Designing an antibody Fv against the KH domain of ribosomal protein uS3

A tyrosine stands out from a β-strand of the target, the only aromatic residue in a site made largely of aliphatic and charged side chains. The target is the KH type-2 domain of small ribosomal subunit protein uS3 from Pyrobaculum calidifontis, and the binder is an antibody Fv. All structures and outcomes here are computed predictions, not measurements.

Target sequence: IKEFLEYRLAKYGYIDSEILKTPLGTRIVIYAERPSRIIGRKGAIVKEVSSILANKLGVENPQIDVIDVS

Starting design: VH: EVQLVQSGAEVKKPGASVKVSCKASGYTFRTSPHHWVRQAPGQGLEWIGGILAALDITKYRQKFQGRVTMTADTSTSTVYMELSSLRSEDTAVYYCARERAIRIDGNQVSIFDVWGQGTLVTVSS VL: DVQVTQSPSSLSASVGDRVTITCRSSQSLIDDNDNNRLSWYLHKPGKAPQLLIYEASNRASGVPDRFSGSGSGTDFTLTISSLQPEDFATYYCMQLYSSPRTFGQGTKVEIK

Binder residues are marked HC (heavy chain) or LC (light chain), and unmarked residues belong to the target. Numbering is sequential along each chain and follows no antibody scheme. Each variant is built on and compared with the reference, the best design so far.

At the start, HC Leu52, HC Ala54 and HC Leu55 in CDR-H2 gather around that tyrosine, Tyr31. CDR-H1 reaches Glu18 and Arg27, while CDR-H3 hydrogen-bonds to the strand at Ile64 and Val66. CDR-L1 meets the stretch from Ser36 to Arg41, and CDR-L3 pairs with Asp68.

1. HC T31V with HC I102V ranks about level with the reference and is not kept. In CDR-H1, valine lacks the hydroxyl that bonded to Arg27, but it still touches Val29 and adds Leu20, plausibly an even trade. HC 102 in CDR-H3 has no stable contact with either side chain.

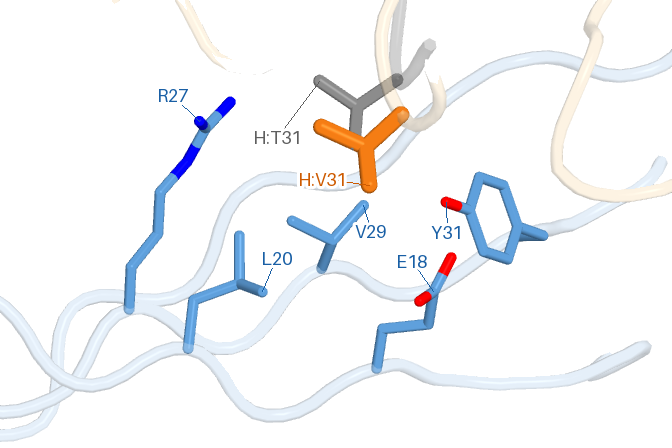
HC T31V among Leu20, Arg27 and Val29, with the old side chain gray, the new one orange and target residues blue. These views use one predicted model apiece and draw its polar contacts as dashes; only those that persist from model to model count as bonds in the text.

2. LC I30V leaves the ranking essentially unchanged, and the reference stays. This CDR-L1 position makes no lasting contact before or after. Nearby, LC Asp32 exchanges its salt bridge to Arg37 for a backbone hydrogen bond to Arg41, with no evident net effect.

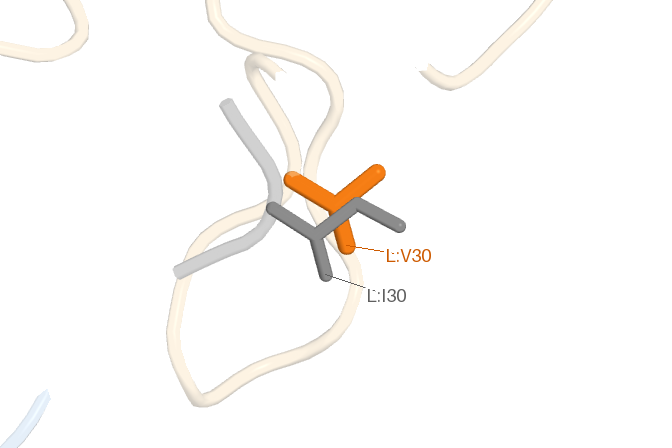
LC I30V, with no target residue near enough to draw.

3. HC N107D scores slightly above the reference and replaces it. Both side chains at this CDR-H3 position only graze Ile39, Gly40, Lys42 and Gly43, so no new contact explains the gain. A negative charge may simply suit the neighbourhood of Lys42.

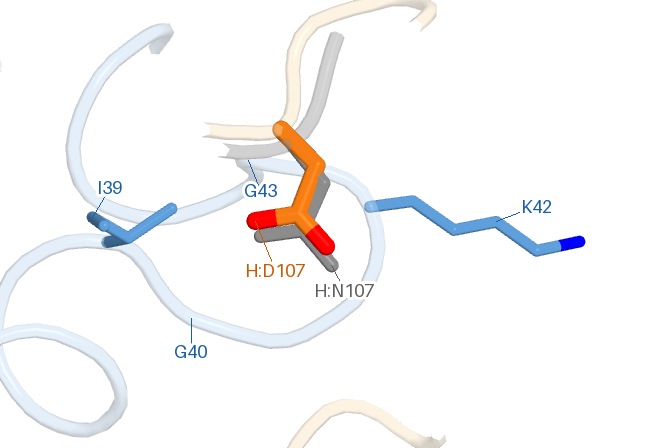
HC N107D beside Ile39, Gly40, Lys42 and Gly43.

4. HC T31V, HC A101P and LC L29I together are predicted to bind about as well as the reference and are set aside. The CDR-H3 proline rests against Asp65 and Ile67, and neighbouring HC Ile102 now engages Pro35, Ile39 and the Val66 backbone. These gains may be offset by the loss of hydrogen bonds from HC 31 to Arg27 and from HC Arg103 to Ile64. LC 29 remains outside the interface.

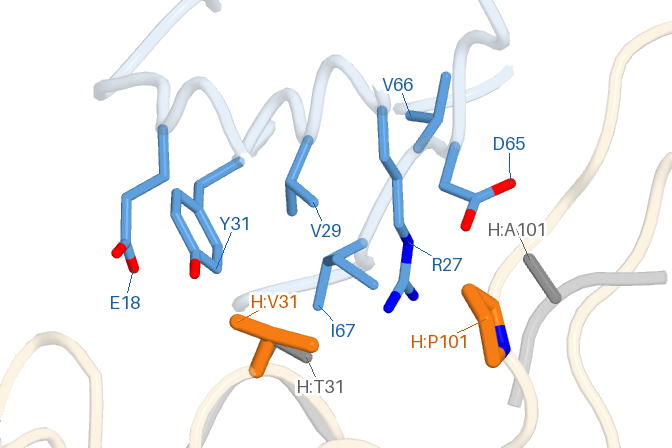
HC T31V and HC A101P with Arg27, Val29, Asp65 and Ile67.

5. With LC N33T, the ranking holds steady and the reference stands. The CDR-L1 asparagine bonded to the backbone of Ser36, Gly40 and Arg41, whereas threonine merely leans on Ser36 and Ile39. New contacts from HC Ala101 and HC Ile102 may compensate.

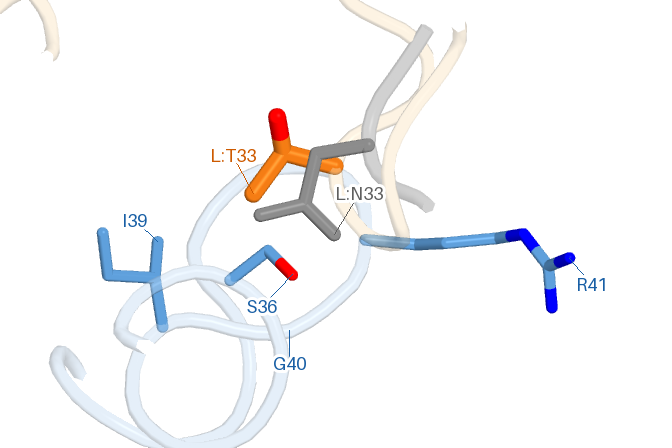
LC N33T next to Ser36, Ile39, Gly40 and Arg41.

6. HC T31V plus HC A101P scores on a par with the reference and is not carried forward. As in variant 4, proline meets Asp65 and Ile67 while the hydrogen bonds from HC 31 to Arg27 and HC Arg103 to Ile64 disappear. The matching outcome suggests that LC L29I contributed little there.

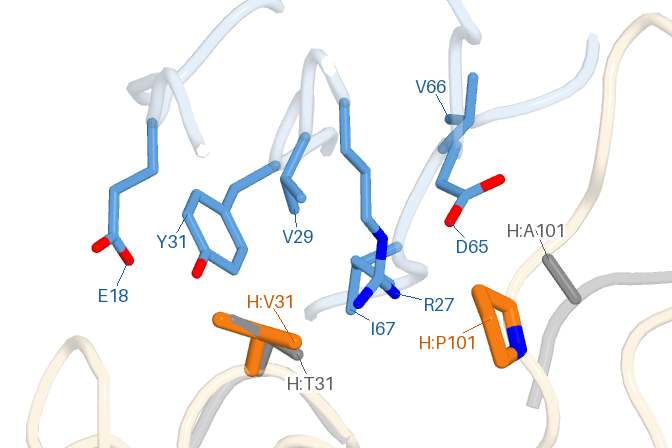
HC T31V and HC A101P near Arg27, Tyr31, Asp65 and Ile67.

7. HC A54I with HC D105I ranks far lower. HC Ile54 keeps contact with Tyr31 but brings a branched, nonpolar side chain against charged Glu18. HC Ile105 removes an acid from the fringe of Lys42 and Lys47 and finds no partner. Elsewhere, HC Thr31 loses its bond to Arg27. Crowding at the sheet or lost charge complementarity could be responsible, and this variant cannot separate them.

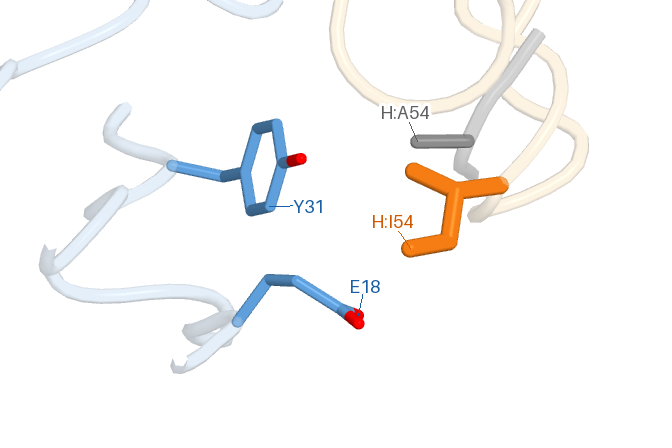
HC A54I against Glu18 and Tyr31.

8. HC Q108I probably ranks lower, and it is not kept. Isoleucine preserves this CDR-H3 position's contact with Ile39, but its side chain cannot hydrogen-bond to the Ile64 and Val66 backbone as glutamine did. HC Arg103 also loses its salt bridge to Asp65. Polar contacts seem to be surrendered with nothing in return.

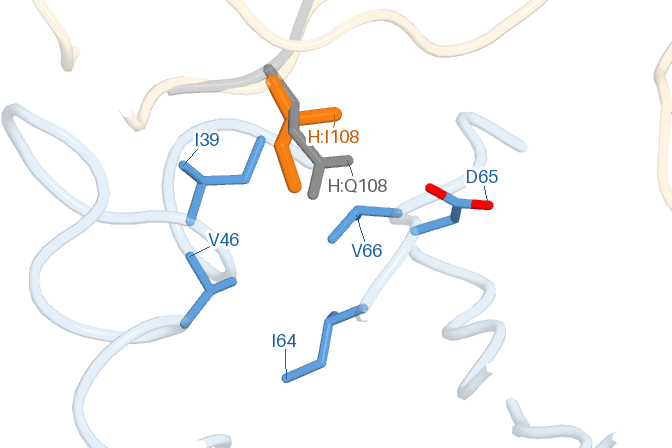
HC Q108I with Ile39, Ile64, Asp65 and Val66.

9. Combining HC Q108K, LC D32I and LC N33M gives a variant predicted to bind worse. HC Lys108 holds neither Ile39 nor the strand backbone, perhaps because a charge fits poorly on this nonpolar patch. LC Ile32 gives up the salt bridge that the current reference makes to Arg34, and LC Met33 replaces backbone hydrogen bonds with nonpolar contact at Ser36 and Ile39. Any of these losses could contribute.

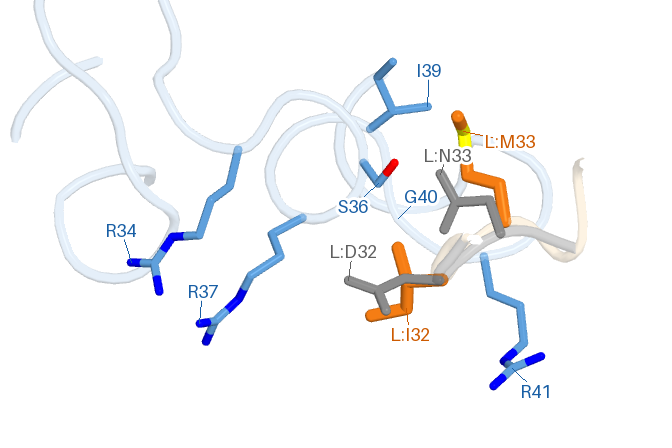
LC N33M and LC D32I among Arg34, Ser36, Ile39 and Arg41.

10. HC L52F, HC E99R and HC D107F together score far below the reference. Locally, each looks attractive: HC Phe52 adds Ile67, HC Arg99 turns a repulsion with Asp68 into a salt bridge, and HC Phe107 lies against Ile39 and Lys42. However, HC Thr31 loses Arg27, HC Pro33 loses Ile67 and HC Ala54 loses Tyr31. The larger side chains may displace CDR-H1 and CDR-H2 from their fit on the sheet.

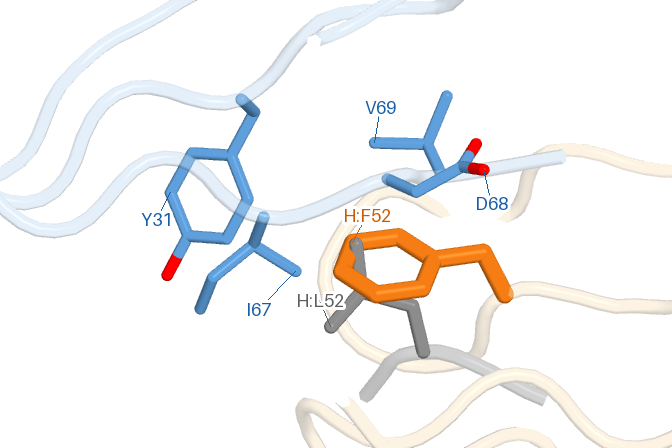
HC L52F beside Tyr31, Ile67, Asp68 and Val69.

11. HC L55R ranks lower. Arginine retains leucine's contacts with Asp16 and Tyr31 and adds a salt bridge to Asp16. Yet the hydrogen bonds from HC Thr31 to Arg27 and HC Gln108 to Ile64 are lost, as is HC Leu52's contact with Val69. A surface salt bridge competes with water and may not repay such disturbances.

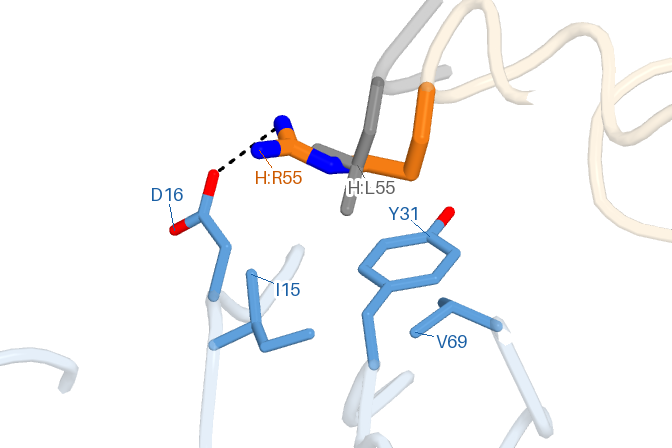
HC L55R with Ile15, Asp16, Tyr31 and Val69.

12. HC Q108H makes no appreciable difference to predicted binding, so the reference stays. Histidine remains against Ile39 without glutamine's bonds to the strand backbone, while HC Ala101 and HC Ile102 pick up contacts. Those hydrogen bonds therefore appear replaceable when the loop gains other packing.

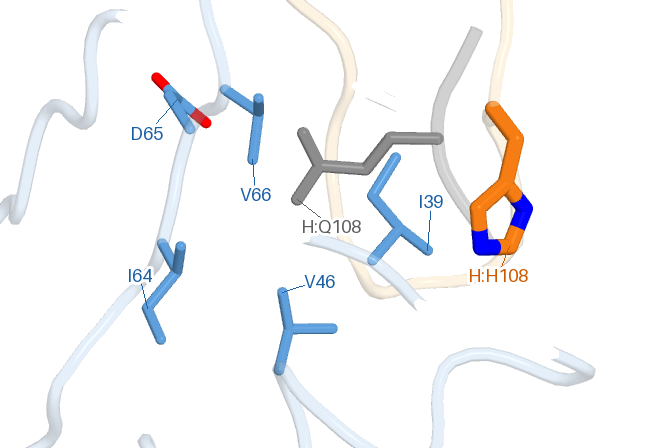
HC Q108H near Ile39, Val46, Ile64 and Val66.

13. HC A101P, HC I102V and HC Q108M together are predicted to bind better, and this variant becomes the reference. Flexible, unbranched methionine spreads across Ile39, Asp65 and Val66, and proline covers Asp65 and Ile67. HC Val102 has no stable partner. Unlike in variants 4 and 6, the proline arrives without costing HC Arg103 its bond to Ile64. The proline and valine each appeared earlier in neutral variants, which points to methionine or to the combination, but no mutation is isolated.

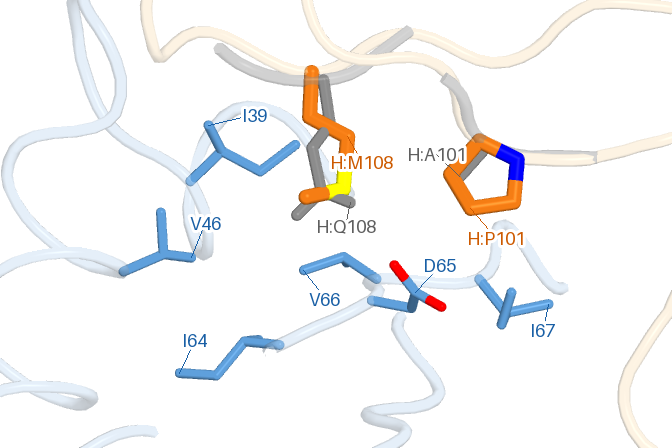
HC Q108M and HC A101P along Ile39, Asp65, Val66 and Ile67.

14. HC R30S, HC E99K and LC D32L jointly score below the reference. HC Ser30 forfeits the salt bridge to Glu18, and LC Leu32 forfeits the one to Arg34, touching Arg37 instead. HC Lys99 does pair with Asp68, but HC Pro101 comes away from Asp65 and Ile67. Again, relieving the repulsion at Asp68 is not enough to carry a variant with other losses.

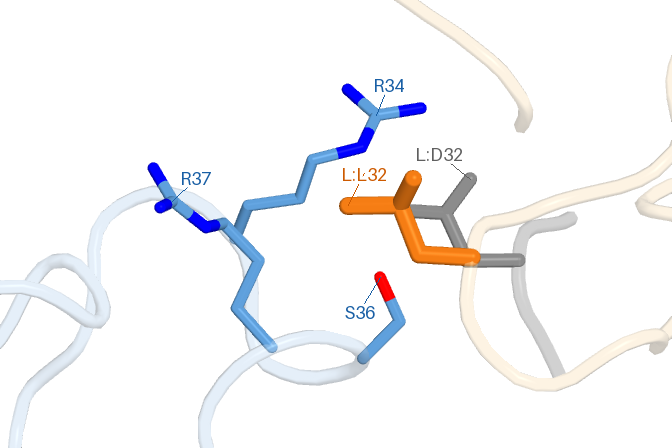
LC D32L beside Arg34, Ser36 and Arg37.

15. Predicted binding is worse for HC R103L with HC M108Y. In CDR-H3, leucine abandons arginine's salt bridge to Asp65 and hydrogen bond to Ile64, settling among Ile39, Val46, Ile64 and Val66. Tyrosine meets Ser36 and Ile39 but leaves the strand that methionine covered, and HC Thr31 loses Arg27 and Val29. The new hydrophobic contacts seem to come at the price of a shifted pose.

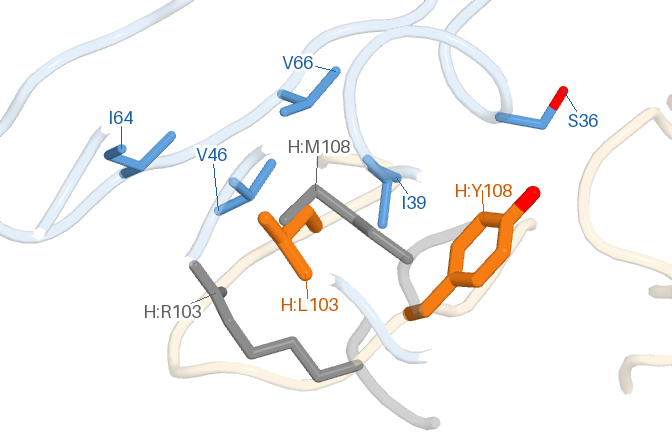
HC R103L and HC M108Y with Ser36, Ile39, Val46 and Val66, the old binder overlaid on the new pose.

16. HC R103I alone ranks far lower. Isoleucine reaches Ile39, Val46 and Val66, but the polar links to Asp65 and Ile64 vanish, and CDR-H2 loses its contact with Ser70. Together with variant 15, this suggests that arginine positions the loop in a way that nonpolar packing cannot replace.

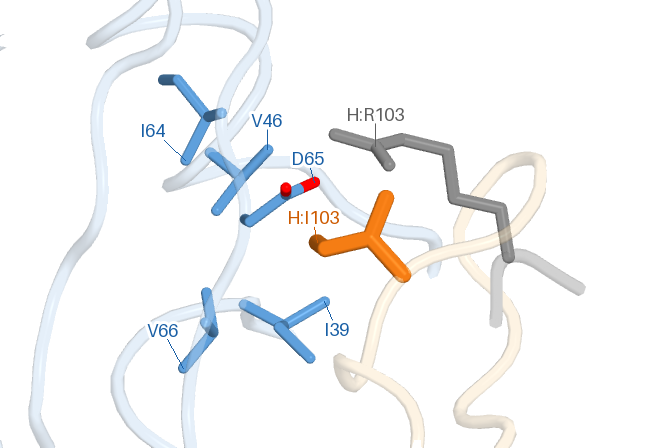
HC R103I with Ile39, Val46, Ile64, Asp65 and Val66, the old binder superimposed on the new pose.

17. HC G106D with LC D32E ranks slightly higher and becomes the reference. Where glycine only brushed the target, HC Asp106 in CDR-H3 forms a salt bridge with Lys47. The longer LC Glu32 preserves the links to Arg34 and Arg41 and adds a hydrogen bond to Ser36. Both acids plausibly suit this basic surface, though their separate contributions are unknown.

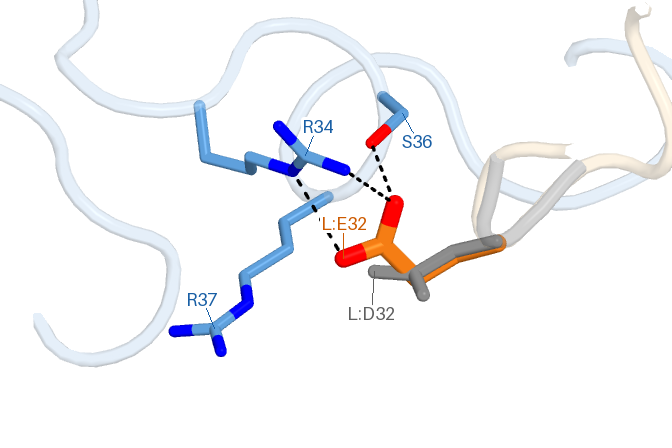
LC D32E next to Arg34, Ser36 and Arg37.

Variant 17 is the best design overall and ranks far higher than the start. It carries HC A101P, HC I102V, HC G106D, HC N107D, HC Q108M and LC D32E.

Final design: VH: EVQLVQSGAEVKKPGASVKVSCKASGYTFRTSPHHWVRQAPGQGLEWIGGILAALDITKYRQKFQGRVTMTADTSTSTVYMELSSLRSEDTAVYYCARERPVRIDDDMVSIFDVWGQGTLVTVSS VL: DVQVTQSPSSLSASVGDRVTITCRSSQSLIDENDNNRLSWYLHKPGKAPQLLIYEASNRASGVPDRFSGSGSGTDFTLTISSLQPEDFATYYCMQLYSSPRTFGQGTKVEIK

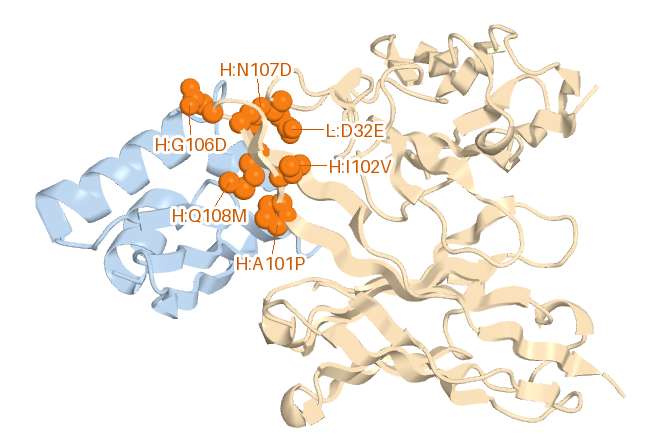
The final complex, with the target pale blue, the binder pale orange and side chains that differ from the start as orange spheres.

The predictions favor a binder that grips the strand around Asp65 with both charge and packing. Arginine at HC 103 is the clearest requirement. Beside it, methionine at HC 108 and proline at HC 101 form the best combination tried, covering Ile39 and the strand from Asp65 to Ile67.

Toward the basic surface of Arg34, Arg41, Lys42 and Lys47, the predictions favor acids at HC 106, HC 107 and LC 32, alongside the unchanged LC Asp34. On the sheet, the top design keeps a small HC Ala54 with HC Leu52 and HC Leu55 around Tyr31, flanked by salt bridges from HC Arg30 to Glu18 and LC Arg101 to Asp68. Conservative changes at HC 31, HC 102, LC 29, LC 30 and LC 33 are tolerated.

The predictions argue against aliphatic residues at HC 103, arginine at HC 55 and probably isoleucine at HC 108. Less certainly, because the mutations came in groups, they disfavor extra bulk around Tyr31 and hydrophobic replacements for the acids facing the basic surface. A new salt bridge appears to help only when the surrounding contacts survive.